Designing a minibinder against a molybdopterin synthase sulfur carrier subunit

The starting design is a 63-residue minibinder that lays two helices against its target, the molybdopterin synthase sulfur carrier subunit from Alphaproteobacteria.

Target sequence: MAKVKVTLTTGTALQFTDGATEVHVEARNADQMVKALEARFPGLGTAIEQTMSIAIDGVILPDAFLEKVDEDSEISILPKIGGGKKISNSKTY

Starting design: SKERRKRNAKRFRESAVEFYKEQYKEVYGGDPDEEEVKKKIEELVENIFVDIMKNQGREDLLQ

A model of the two together, with the target as the first chain:
Amino acid sequence: MAKVKVTLTTGTALQFTDGATEVHVEARNADQMVKALEARFPGLGTAIEQTMSIAIDGVILPDAFLEKVDEDSEISILPKIGGGKKISNSKTY
Amino acid sequence: SKERRKRNAKRFRESAVEFYKEQYKEVYGGDPDEEEVKKKIEELVENIFVDIMKNQGREDLLQ
Repeated sequence: MAKVKVTLTTGTALQFTDGATEVHVEARNADQMVKALEARFPGLGTAIEQTMSIAIDGVILPDAFLEKVDEDSEISILPKIGGGKKISNSKTY
Repeated sequence: SKERRKRNAKRFRESAVEFYKEQYKEVYGGDPDEEEVKKKIEELVENIFVDIMKNQGREDLLQ
């Protein structure tokens, strides 16, 4: 397990982490990272899977859950347009 | 290292523009290269990039 640093946008931090824009979790890959974030900040891991995307070392990976992470990884969480979902007769922000 | 962070920041900008262009096409079915749309995507990316750099204590990369 490595202690990884995850950077959030200010808006995401206000919504899920009480304003903490840098958070640390133990993980060896992106899947473990998302699960650890969800355990610490209820709703954040789900939001990452559904309405956000992960950037690792400057590369935005739409499906990154097996990607390796470590203490040197530069990890950021970005919002998707329209909440990442397109459903007939439904709208999300 | 500072060199790696600078390279990753440049890559982030480029990757984010392409990501949001693909998202625009997926969500709205429109042309992300239309001038008005392109400007909105670039503004969105710049706002996110500035926010992330500030939150990482890397405002020096905002040149």

On the binder's first helix, R4, N8 and R11 gather around target D57, F12 lies against target A55, G58 and L78, and Y20 and Q23 reach target K80 and I81. On the second, D51, I52, N55 and Q56 cover the target from T7 to T10.

All structures and binding outcomes here come from a structure prediction model, and none is measured. Each trial makes substitutions in the parent sequence, the best binder so far, which is kept unless a variant surpasses it.

1. The substitutions are N to V at position 8 and Q to I at position 23. N8 touches target D57 and hydrogen-bonds to E74, while Q23 meets target K80 and I81. The variant is inferior by the score. V8 retains only target D57 and I23 only target I81, suggesting that these greasy side chains serve charged neighbours less well than amides do.

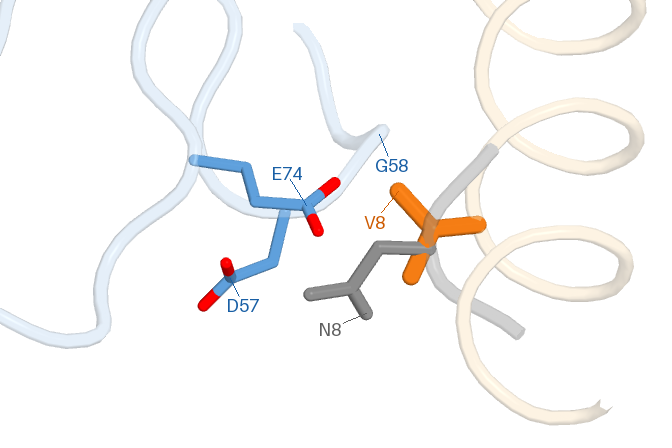
N (gray) to V (orange) at binder position 8, with target D57, G58 and E74 in blue. Only one of the repeated predictions is pictured each time, with dashes for its possible hydrogen bonds; some don't hold up in repeat predictions, and the text doesn't count them.

2. This trial changes A to L at position 16 and Q to K at position 56. A16 grazes target I60, and Q56 hydrogen-bonds to target T7. Superior by the score, the pair is carried forward. L16 rests against target I60 and L78, while K56 stays beside target T7 and bonds to S76. Leucine plausibly fills a hydrophobic gap, though either substitution could be responsible.

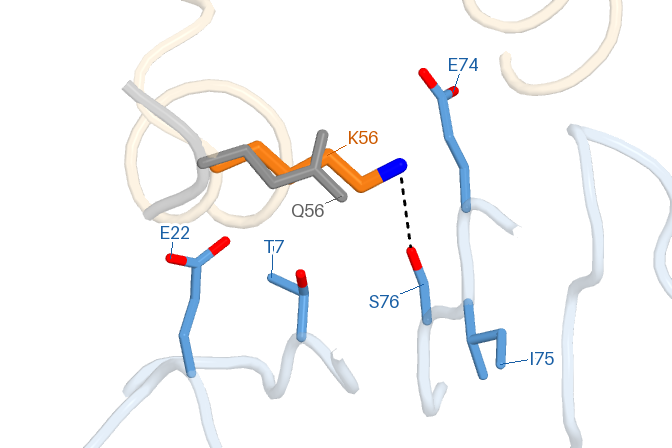
Q to K at binder position 56, with target T7, E74 and S76.

3. In the second helix, E goes to G at position 36 and K to E at position 40. Neither old residue holds a steady target contact. The result is superior by the score, and both join the parent sequence. E40 and binder Y24 now meet target I87, and binder Y28 reaches target K91. Reversing the charge may suit the target's lysine-rich tail, but glycine's share cannot be separated.

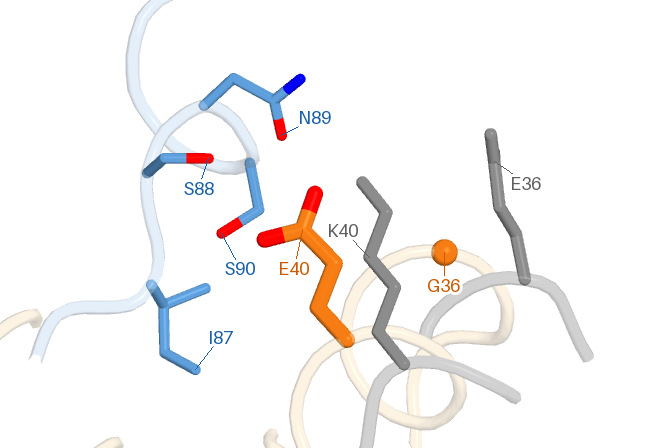
K to E at binder position 40 and E to G at position 36, with target I87 through S90.

4. Next come R to V at position 11 and Y to A at position 24. R11 bonds to the target D57 backbone and lies along G58 and V59; Y24 touches target I87. By the score, this design is far inferior. V11 loses the hydrogen bond and A24 merely brushes target I81, so both are probably too short for their roles.

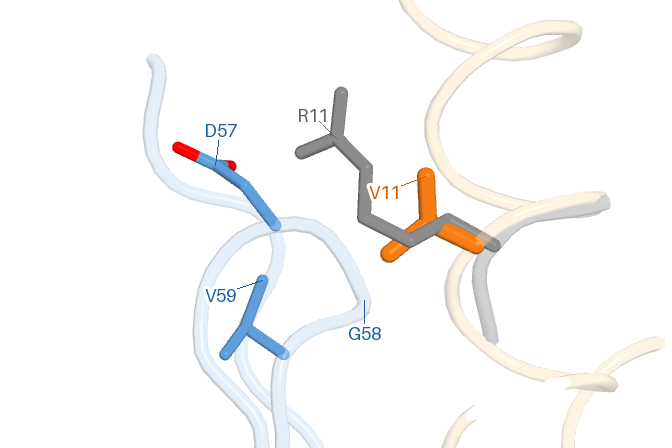
R to V at binder position 11, with target D57, G58 and V59.

5. Y changes to L at position 28, and K to M at position 56. Y28 contacts target I87 and K91, while K56 bonds to target S76. The pair proves inferior by the score. L28 finds no steady partner, and M56 touches target T7 and E74 without bonding. Losing either the tail contacts or the hydrogen bond could explain this.

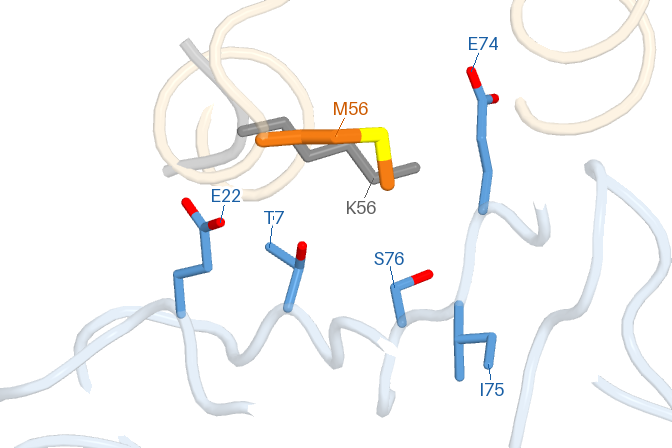
K to M at binder position 56, with target T7, E74 and S76.

6. This trial pairs F to V at position 12 with E to F at position 40. F12 spans target A55, G58, S76 and L78; E40 meets target I87. The variant is greatly inferior by the score. V12 only skims target G58, and F40 has no lasting contact. Valine likely leaves the hydrophobic patch uncovered, although removing glutamate may also matter.

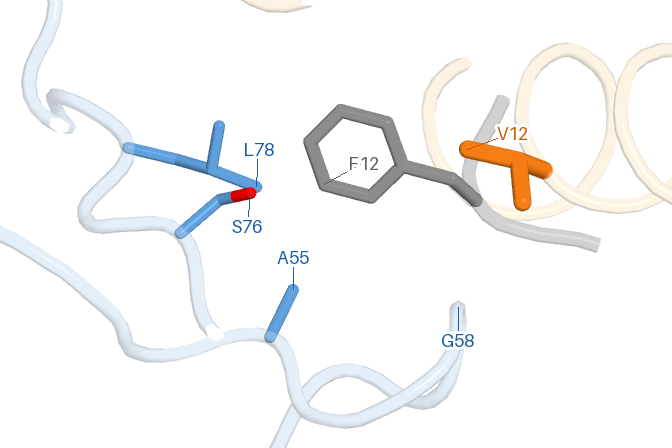
F to V at binder position 12, with target A55, G58, S76 and L78.

7. The substitutions are N to H at position 8 and N to R at position 55. N8 hydrogen-bonds to target E74, and N55 to target T10 and the L8 backbone. The outcome is far inferior by the score. H8 makes only glancing contacts, while R55 leans on target T7 and T21 without those bonds. The compact amides seem to fit where larger polar groups do not.

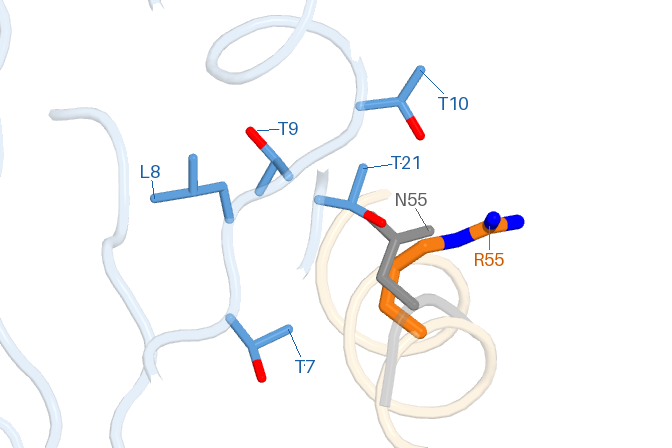
N to R at binder position 55, with target T7, L8, T10 and T21.

8. R goes to K at position 4, and R to Y at position 11. R4 forms a salt bridge with target D57 and bonds to the D72 backbone; R11 bonds to the target D57 backbone. By the score, the result is markedly inferior. K4 scarcely reaches target D57, and Y11 keeps only target G58. Arginine's long, branched hydrogen-bond donor may matter beyond its charge.

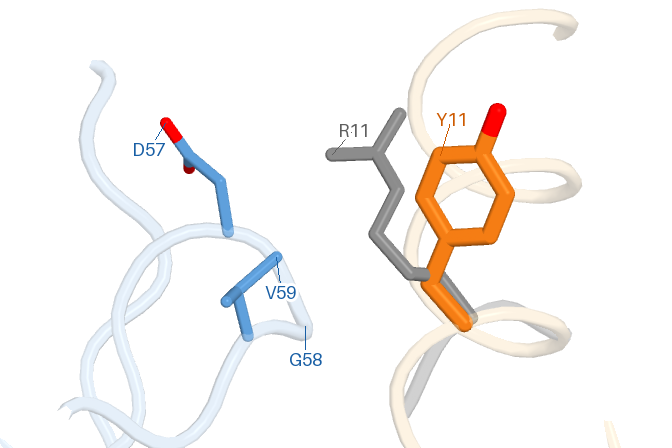
R to Y at binder position 11, with target D57, G58 and V59.

9. Here Y changes to T at position 28 and N to L at position 55. Y28 touches target I87 and K91, while N55 bonds to target L8 and T10. This design is far inferior by the score. T28 loses the tail, and L55 sits against target T7, T9 and T21. Leucine resembles asparagine in size but its side chain cannot hydrogen-bond, a likely part of the cost.

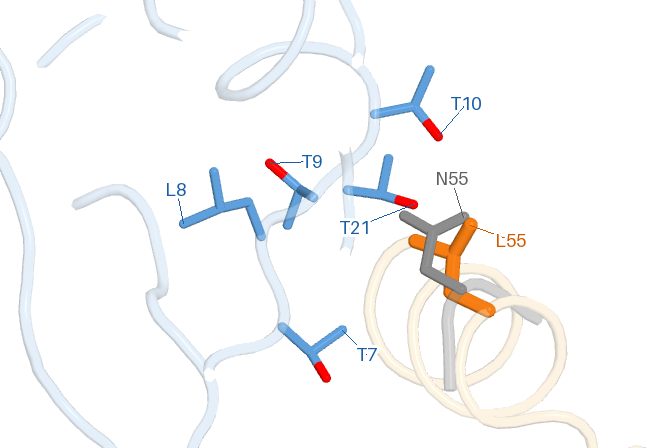
N to L at binder position 55, with target T7, T9, T10 and T21.

10. N to R at position 8 accompanies K to Y at position 56. N8 bonds to target E74, and K56 to target S76. The combination is much inferior by the score. Both new residues engage target E74, R8 through a salt bridge, but binder R4 and R11 lose their bonds to target D57. That disruption may outweigh the gains.

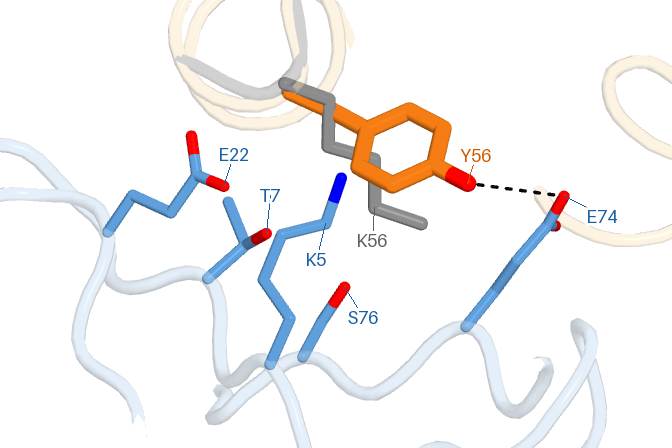
K to Y at binder position 56, with target K5, T7, E74 and S76.

11. This trial changes R to A at position 4 and D to S at position 51. R4 holds target D57 and D72; D51 touches target T9 and bonds to T10. By the score, it is far inferior. S51 preserves the bonds to target T10, whereas A4 disengages and binder N8 loses its contacts too. This points tentatively to the first helix.

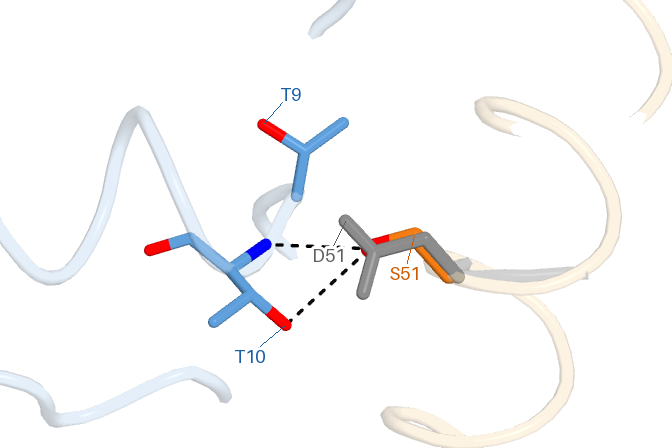
D to S at binder position 51, with target T9 and T10.

12. R goes to S at position 11, and D to A at position 51. The old residues hydrogen-bond to target D57 and T10, respectively. The variant emerges greatly inferior by the score. Neither replacement keeps a steady contact, and binder R4 and N8 also lose bonds. Each helix has probably lost a polar anchor.

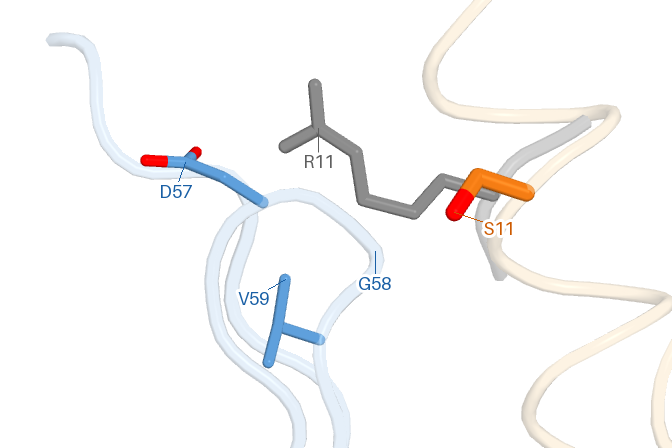
R to S at binder position 11, with target D57, G58 and V59.

13. The substitutions are N to H at position 8 and E to S at position 40. N8 contacts target D57 and E74, and E40 target I87. The design is far inferior by the score. S40 bonds to the target S88 backbone, but H8 hardly reaches target E74 and binder R4 loses its salt bridge. Histidine again appears to unsettle this cluster.

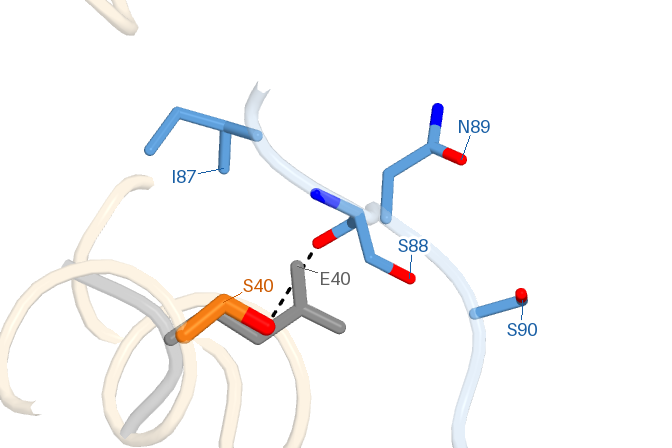
E to S at binder position 40, with target I87, S88, N89 and S90.

14. Y changes to F at position 24, and R to L at loop position 58. Y24 touches target I87, while R58 has no steady contact in this parent. The variant is about level by the score and is not adopted. F24 meets target I87 and S90, and L58 stays unengaged, suggesting that the tyrosine hydroxyl is dispensable.

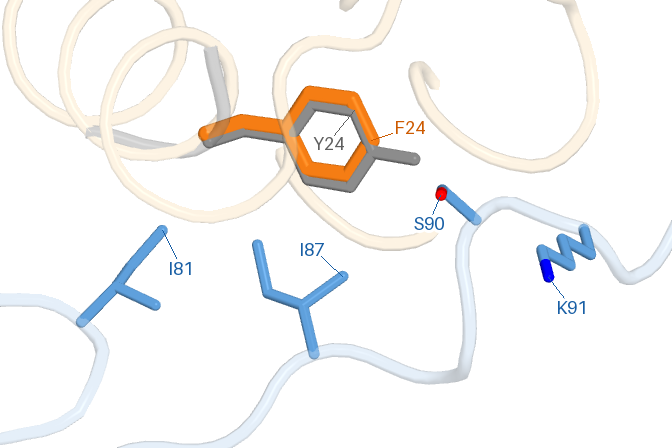
Y to F at binder position 24, with target I81, I87 and S90.

15. Next are Y to K at position 24 and E to R at position 40. Both old residues rest against target I87. By the score, the pair is sharply inferior. K24 shifts to target I81, and R40 finds no stable partner. Added positive charge may repel the tail's lysines, compounding the loss of the ring.

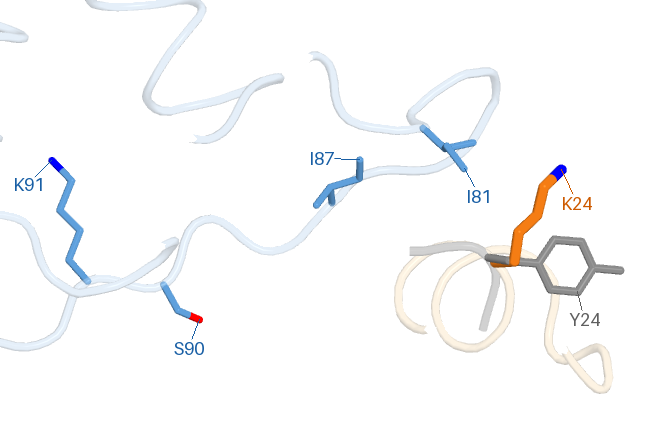
Y to K at binder position 24, with target I81, I87 and K91.

16. This trial changes L to M at position 16 and K to M at position 56. L16 contacts target I60 and L78; K56 touches target T7 and bonds to S76. The result is inferior by the score. M16 keeps the same partners, but M56 retains only target T7. As in trial 5, the missing hydrogen bond is a plausible cause.

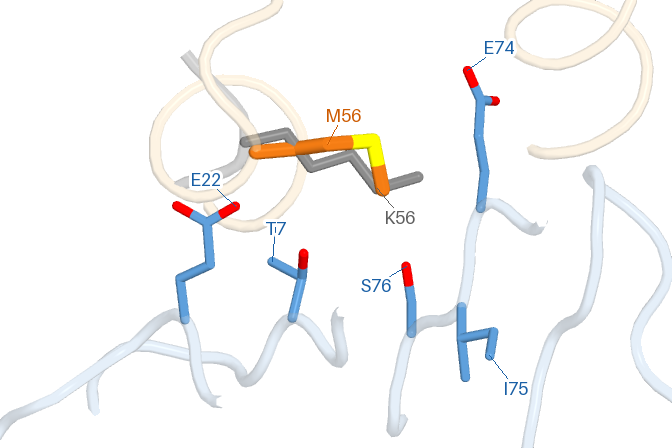
K to M at binder position 56, with target T7, E22 and S76.

17. N goes to D at position 8, and Y to F at position 24. N8 meets target D57 and E74, and Y24 target I87. This variant is inferior by the score. F24 keeps its partner, while D8 disengages. Since F24 is tolerated in trial 14, aspartate is the likelier cause, presumably repelled by the target's acids.

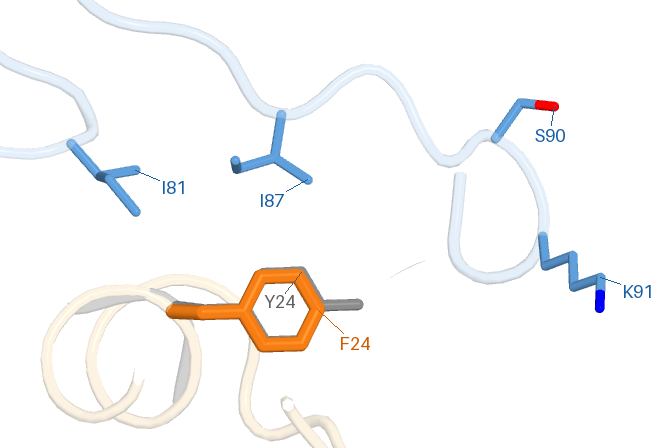
Y to F at binder position 24, with target I87, S90 and K91.

18. The substitutions are R to H at position 5 and D to M at loop position 60. R5 grazes target E74, and D60 has no steady contact. The design is superior by the score and becomes the parent sequence. H5 hydrogen-bonds to target E74, which may reinforce the polar cluster. M60 remains unengaged, so contacts cannot explain any contribution it makes.

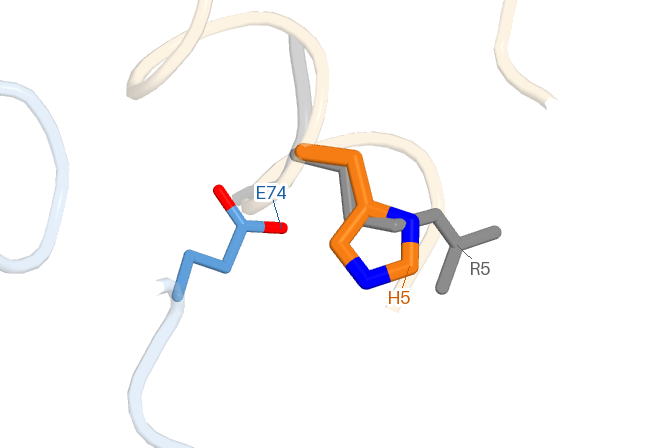
R to H at binder position 5, with target E74.

19. F changes to W at position 12, and Y to L at position 20. F12 covers target A55, G58, S76 and L78; Y20 touches target I81 and bonds to the P79 backbone. By the score, the variant is far inferior. W12 loses target S76 but adds a backbone bond to G58, while L20 keeps only target I81. Binder L16 also loses target L78, so crowding by tryptophan or the missing hydroxyl could be responsible.

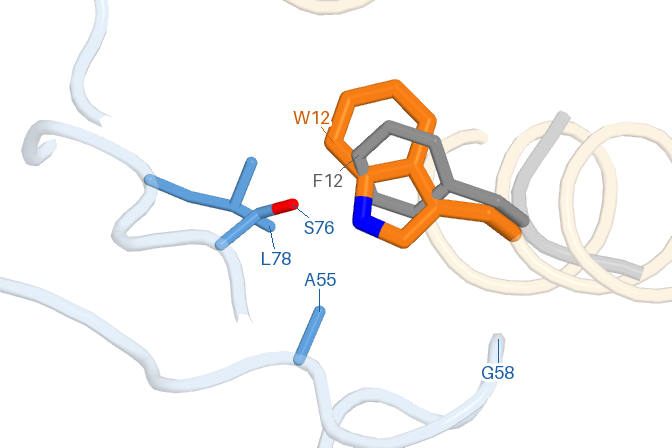
F to W at binder position 12, with target A55, G58, S76 and L78.

The best design comes from trial 18 and carries H5, L16, G36, E40, K56 and M60. It is far superior to the start by the score, and its interface is predicted with confidence.

Final design: SKERHKRNAKRFRESLVEFYKEQYKEVYGGDPDEEGVKKEIEELVENIFVDIMKNKGREMLLQ

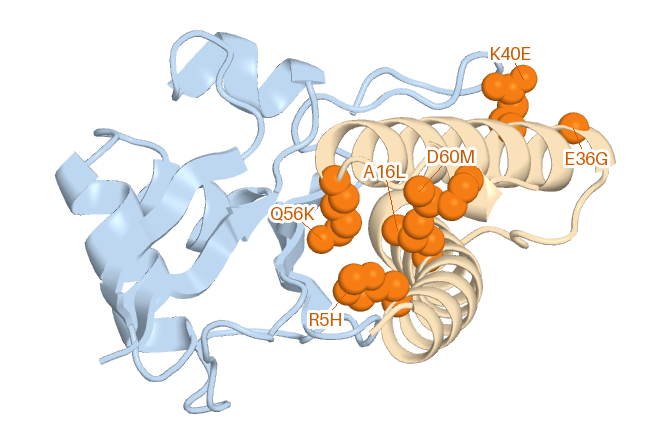
The final complex, with the target pale blue, the binder pale orange and side chains that differ from the start as orange spheres.

The predictions favor hydrogen-bond donors facing target D57, D72 and E74, supplied by binder R4, H5, N8 and R11. Beside them, binder F12 and L16 cover the hydrophobic surface of target A55, I60 and L78, and binder Y20 bonds to the target P79 backbone. On the second helix, polar D51, N55 and K56 suit target T7, T10 and S76. Toward the target's tail, the favored binder has aromatic rings at positions 24 and 28, and E40 together with G36.

Because substitutions come in pairs, these individual preferences remain inferences. The predictions argue against replacing binder N8 or the anchoring arginines, shrinking the interface aromatics, exchanging hydrogen-bonding side chains for greasy ones, and pointing positive charge at the target's lysine-rich tail.